Side-chain replacements in a nanobody against 5-carboxymethyl-2-hydroxymuconate isomerase

A loop proline, surrounded by four binder side chains, was the most distinctive residue of the site on the target, 5-carboxymethyl-2-hydroxymuconate isomerase from Streptomycetaceae. All structures and effects on binding were computed predictions, not measurements.

Target sequence: MPHIVVEYSDTLTDAFDRRAFGLALHPVVAKTVDTQVAGCKTRFRRVEDAVLADGAPHHAMIHIEVAILSGRDAETKRELSGAVLEVARAHLAPVPGLTVQTTVNVTDLDRAWYAKDEQVFPA

Starting nanobody (VHH) sequence: DVQLVESGGGLVQPGGSLRLSCAASGFTGPIFAMGWFRQAPGKEREFIGSIIIKRGTKFYAVSEKGRFTISRDNSKNTLYLQMNSLRPEDTAVYYCAAVEPLGRGKYYEYWGQGTLVTVSS

Computed backbone of the complex, before any changes:
Amino acid sequence: MPHIVVEYSDTLTDAFDRRAFGLALHPVVAKTVDTQVAGCKTRFRRVEDAVLADGAPHHAMIHIEVAILSGRDAETKRELSGAVLEVARAHLAPVPGLTVQTTVNVTDLDRAWYAKDEQVFPA
Amino acid sequence: DVQLVESGGGLVQPGGSLRLSCAASGFTGPIFAMGWFRQAPGKEREFIGSIIIKRGTKFYAVSEKGRFTISRDNSKNTLYLQMNSLRPEDTAVYYCAAVEPLGRGKYYEYWGQGTLVTVSS
Repeated sequence: MPHIVVEYSDTLTDAFDRRAFGLALHPVVAKTVDTQVAGCKTRFRRVEDAVLADGAPHHAMIHIEVAILSGRDAETKRELSGAVLEVARAHLAPVPGLTVQTTVNVTDLDRAWYAKDEQVFPA
Repeated sequence: DVQLVESGGGLVQPGGSLRLSCAASGFTGPIFAMGWFRQAPGKEREFIGSIIIKRGTKFYAVSEKGRFTISRDNSKNTLYLQMNSLRPEDTAVYYCAAVEPLGRGKYYEYWGQGTLVTVSS
């Protein structure tokens, strides 16, 4: 059930290892919120045009929205945002002169309305 | 041994142009990124611009917009800085930097010794 949306500056295409990030992220999220890796879904949205801070072209961003089923307490959500931030930091290669702001927000999926299904089609 | 050697510095009149070179040698693996910085006497080191080698993505400091251009020779691991419309305040030692991947998400940053650019009448 964790849905993770990552928006990132297009200038980070080579500096931010998105596949490695997603694969490292899923076990961390699943452990932190007591769920399964099998339910984790991470997608990446490249931002081609953004104005950051003073508008200097060496600014870049990564923003991560993490949606989990409702019912977790504030301490768990705070631990989750910190853990996700650390995984993102570990997957960003240094570029001389670049300033990168990385942010994480945690939201609830309404347990009463959330639905899921899985279909496995034959080869 | 890894070396970054800057060259092309010298004395130039205001409004003139210079092209700096940074020759990278001794790397056993690919270079991830390279960049140019400068330091005037009594000032902190200032970012000019950088490039990510794989796709050639470039970054420039706002103050250098339109006057300075970074380029490289893909076959020689050489980074260039074309400087146009030079001003006395561009007088500084110009440094090249390079970032090498070490594996497992680790990187090492190398610096050259610098080349002096003096802009004066």

Numbering ran sequentially along each chain, without an antibody scheme. The proline, target Pro96, lay against binder Phe37, Phe47, Ser50 and Val99, while target Asp14 met residues from CDR1 and CDR2. Each candidate was built from and compared with the incumbent, the best design so far, initially the starting nanobody.

(1) K54L+V99F was predicted to diminish binding sharply. In CDR2, Lys54 had rested against target Asp14, and in CDR3, Val99 against target Pro96. The candidate could not be placed reliably on the target. Leucine removed a positive charge beside an acid, and phenylalanine may have crowded the proline.

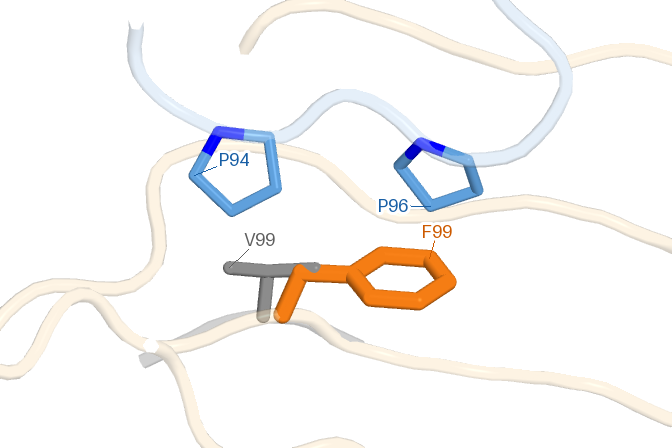
V99F is overlaid on the earlier pose near target Pro94 and Pro96, with the old side chain gray, the new one orange and target residues blue. Only one of the repeated predictions is pictured each time, with dashes for its possible hydrogen bonds; the text goes by what most predictions agree on, which may be fewer bonds.

(2) With F32M+F59E, the modelled interaction became far weaker and no dependable pose emerged. Phe32 in CDR1 had touched target Asp14, Ala15, Ala93 and Val95, and Phe59 in CDR2 had covered target Thr11, His58, Val95 and Leu98. Both rings were lost, and glutamate probably suited the partly hydrophobic second patch poorly.

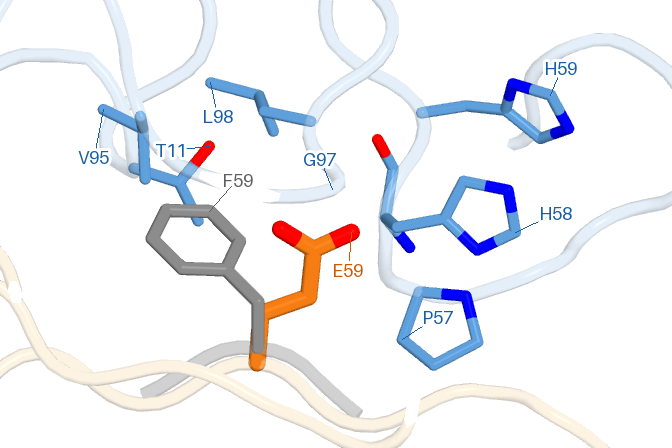
F59E is overlaid on the earlier pose near target Thr11, His58, Val95 and Leu98.

(3) F32A+Y107L made the modelled interface deteriorate severely. Alanine left only a methyl group in place of binder Phe32, while leucine replaced the CDR3 ring that had lain against target Ala93 and Pro94. Lost packing on neighboring patches was a plausible cause, although the new geometry was uncertain.

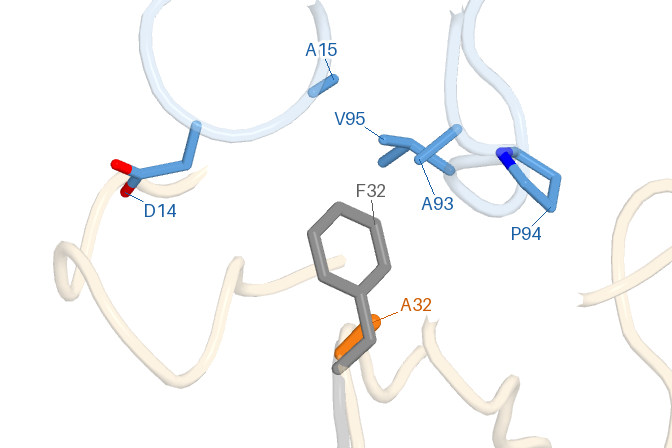
F32A is shown on the earlier pose with target Asp14, Ala15, Ala93 and Val95.

(4) F32M+R55E+Y107I greatly diminished predicted binding. Arg55 in CDR2 had formed a salt bridge and a backbone hydrogen bond with target Asp14, which glutamate would be expected to repel. Two aromatic side chains went at the same time, and no reliable pose remained to help separate the effects.

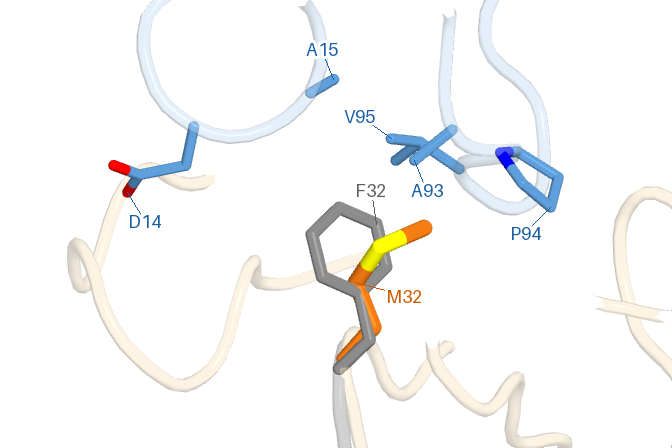
F32M is superimposed on the earlier pose beside target Asp14, Ala15, Ala93 and Val95.

(5) The modelled interaction was much weaker with F32W+F59I, leaving the binder's placement unresolved. Tryptophan may have been too large for the space between target Ala15 and Ala93, or branched isoleucine may have failed to span the surface from target His58 to Leu98. Keeping both positions hydrophobic was not enough.

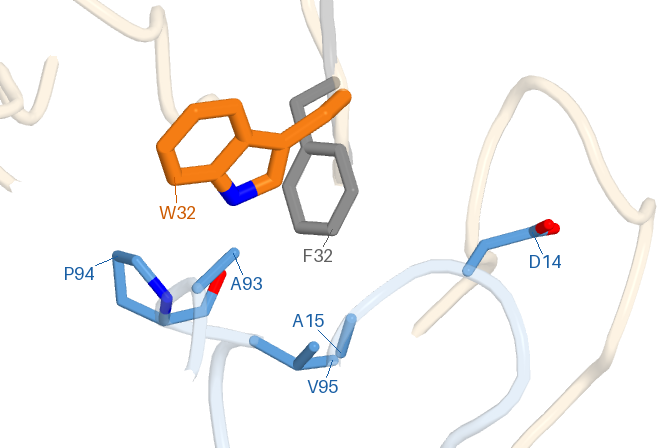
F32W is laid onto the earlier pose among target Ala15, Ala93, Pro94 and Val95.

(6) T57I+G103S+Y108D caused a large deterioration of the modelled interface, with no trustworthy pose. Thr57 in CDR2 had touched target Thr11, whereas Gly103 and Tyr108 in CDR3 had made no consistent contact. The contacts did not explain the result, though replacing a flexible glycine or adding a charge might have reshaped CDR3.

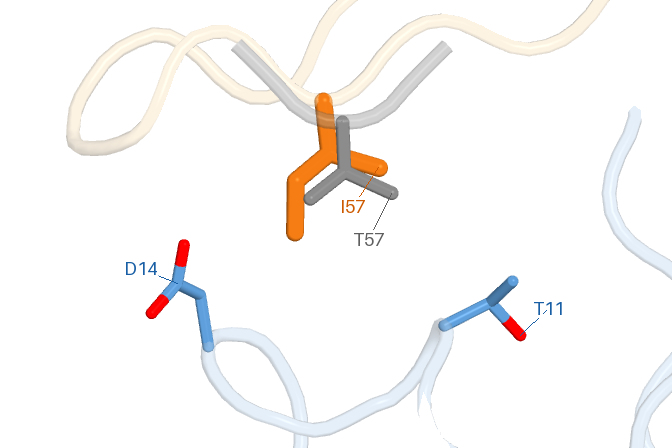
T57I is shown beside target Thr11 and Asp14.

(7) K54Q+Y107F was predicted to diminish binding greatly. These mild replacements removed the charge next to target Asp14 and the hydroxyl of the ring on target Ala93 and Pro94, yet the complex became poorly defined. The loss of binder Lys54, shared with candidate 1, suggested a role for its charge without isolating it.

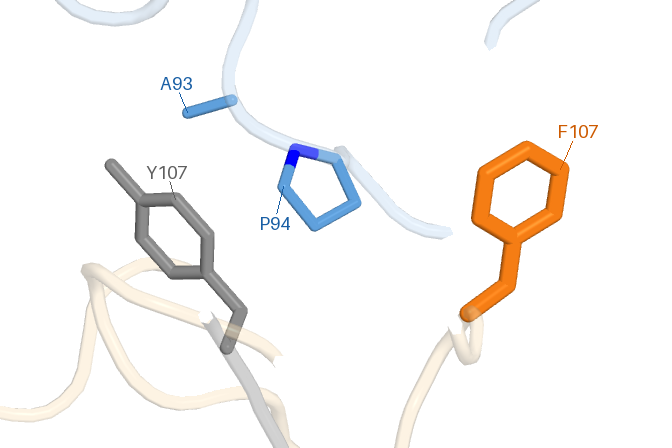
Y107F is overlaid on the earlier pose next to target Ala93 and Pro94.

(8) F32N+F59T left the modelled interaction far weaker and the pose in doubt. Both binder phenylalanines had contacted target Val95. Their smaller, polar replacements probably could not cover that valine and its nonpolar neighbors.

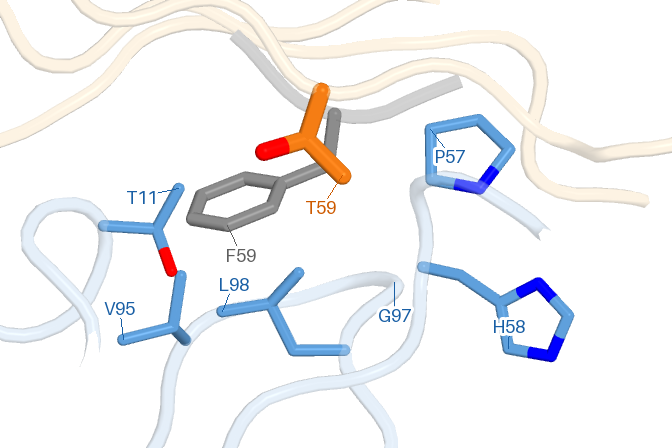
F59T is shown with target Thr11, His58, Val95 and Leu98.

(9) The modelled interface deteriorated markedly with I52N+K54M+R55T. All three CDR2 residues had contacted target Asp14, and Ile52 had also reached target Val95. Removing two positive charges while making a hydrophobic contact polar may explain why no convincing pose was found.

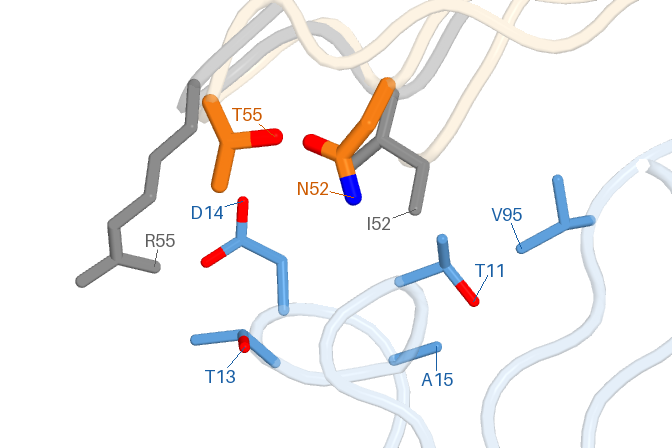
I52N and R55T are placed on the earlier pose near target Thr13, Asp14 and Val95.

(10) S50R+I52R+R55L diminished predicted binding by a wide margin, and the binder had no well-defined placement. Ser50 in CDR2 had hydrogen-bonded to the backbone of target Pro96. Long, charged arginines probably fitted poorly against target Val95 and Pro96, while leucine offered target Asp14 no polar side-chain partner.

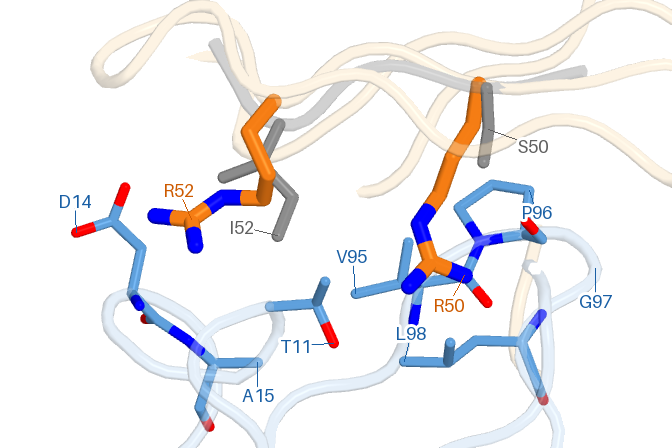
I52R and S50R are overlaid on the earlier pose near target Asp14, Val95 and Pro96.

(11) M34E+G105H was predicted to boost binding, and the candidate became the incumbent. Neither original residue had contacted the target consistently. In CDR3, His105 now hydrogen-bonded to target Asp17 and lay against target His91, a dual role suited to a polar ring. Glu34 in CDR1 only grazed target Pro96, and binder Ile52 lost its contact with target Asp14. The histidine seemed the likelier source of the gain, but it was not tested alone.

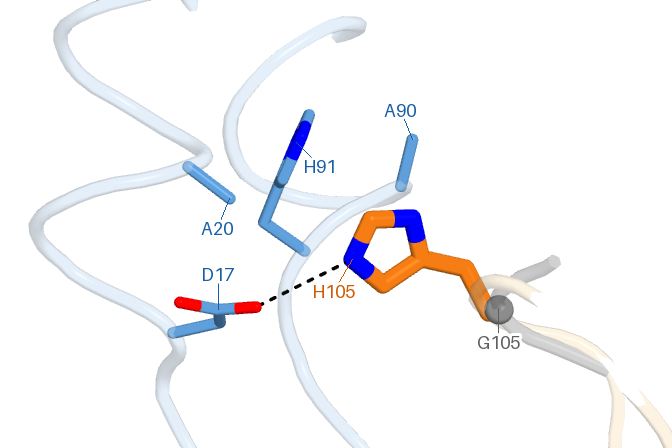
G105H is shown with target Asp17, Ala20, Ala90 and His91.

(12) With I53V+T57I+Y108T, the modelled interaction grew stronger, and all three replacements were carried forward. Binder Ile57 touched target Thr11 as threonine had, while positions 53 in CDR2 and 108 in CDR3 still lacked lasting contacts, so the contacts left the gain unexplained. T57I had also appeared in candidate 6, suggesting that the earlier loss arose from the accompanying replacements or the different background.

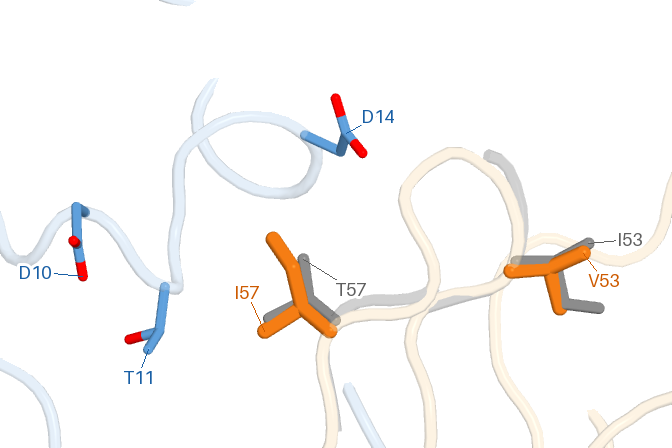
T57I and I53V are shown near target Asp10, Thr11 and Asp14.

(13) K54Y+H105R+Y107R made the modelled interaction much weaker, and the incumbent was kept. Arginine could in principle pair with target Asp17, but may not have reproduced the histidine's fit against target His91. The lysine beside target Asp14 and the ring on target Pro94 were also removed, and the pose was too uncertain to interpret.

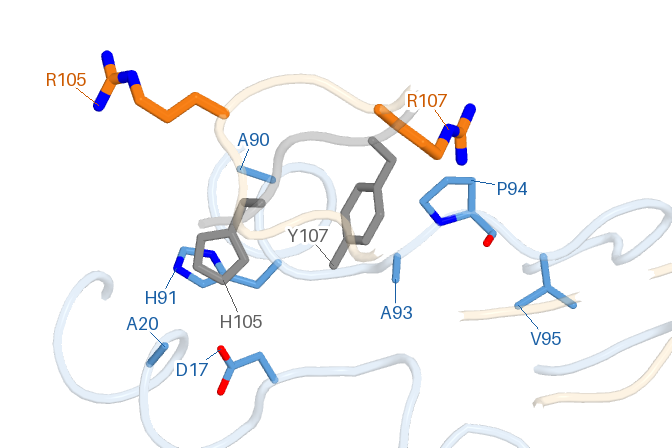
H105R and Y107R are laid onto the earlier pose near target Asp17, His91, Ala93 and Pro94.

(14) I57D+F59Y+H105L was predicted to diminish binding steeply and yielded no reliable complex. The leucine side chain could not keep the hydrogen bond to target Asp17. Aspartate put a negative charge by target Thr11, within an acidic stretch, and tyrosine added a hydroxyl to a ring that had packed against target Val95 and Leu98. Any of these could have contributed.

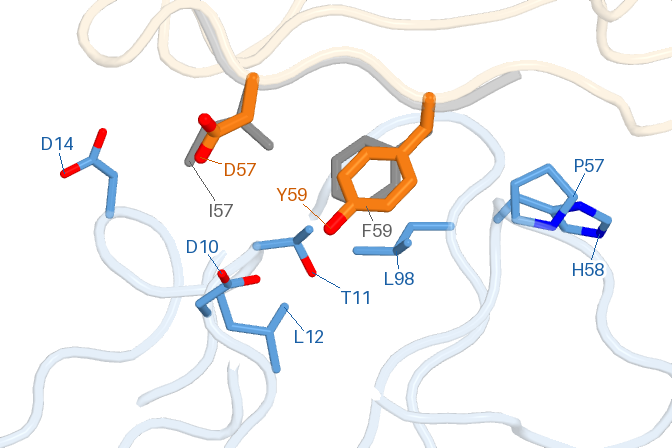
F59Y and I57D are superimposed on the earlier pose near target Asp10, Thr11, Asp14, His58 and Leu98.

(15) The modelled interface improved with R55H+P101R, and both replacements were retained. Binder His55 gave up the arginine's salt bridge to target Asp14 and its contact with target Thr13, but kept the backbone hydrogen bond to that aspartate and added another hydrogen bond to it. The salt bridge therefore appeared dispensable. Arg101 in CDR3, like the proline before it, made no consistent contact. Elsewhere, binder Phe37 reached target Gly97, binder Ile52 regained target Asp14, and binder Phe32 lost target Val95. Neither replacement could be credited separately.

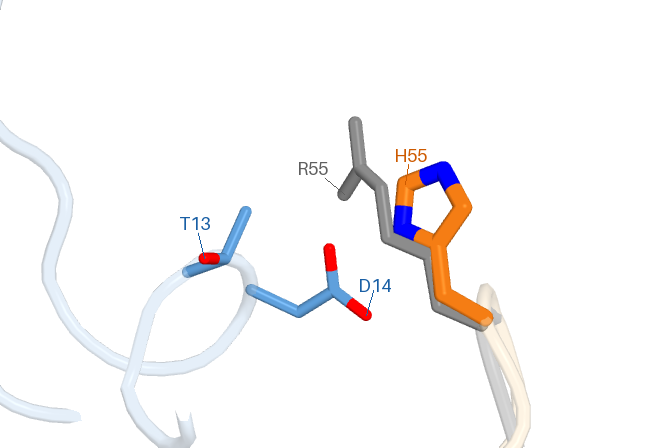
R55H is shown beside target Thr13 and Asp14.

Candidate 15 was the best design overall and was predicted to bind far better than the starting nanobody. It carried M34E+I53V+R55H+T57I+P101R+G105H+Y108T. Its confidently modelled interface also included a salt bridge from binder Arg104 to target Asp17 and a contact between binder Ala33 and target Val95.

Final sequence: DVQLVESGGGLVQPGGSLRLSCAASGFTGPIFAEGWFRQAPGKEREFIGSIIVKHGIKFYAVSEKGRFTISRDNSKNTLYLQMNSLRPEDTAVYYCAAVERLGRHKYTEYWGQGTLVTVSS

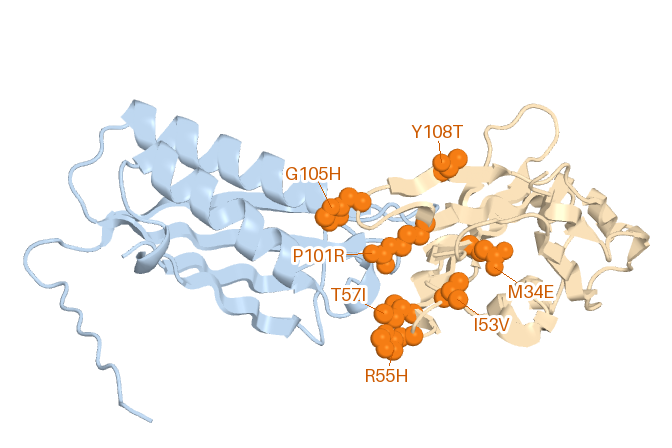
The final complex is shown with the target pale blue, the binder pale orange and side chains that differ from the start as orange spheres.

Overall, the predictions favored hydrophobic packing around the target loop from Ala93 to Leu98, supplied by aromatic binder residues Phe32, Phe37, Phe47, Phe59 and Tyr107 and by aliphatic Ile52 and Val99, with small Ser50 hydrogen-bonding to the loop's backbone. They also favored basic or hydrogen-bonding partners for the target's acids: binder Lys54 and His55 for Asp14, and binder Arg104 and His105 for Asp17. Binder position 57 accepted threonine or isoleucine. Although replacements were only tested in combination, the predictions argued against altering the binder's rings at 32, 59 and 107, adding bulk at 50, 52 or 99, removing Lys54 or His105, and placing acids at 55, 57 or 59.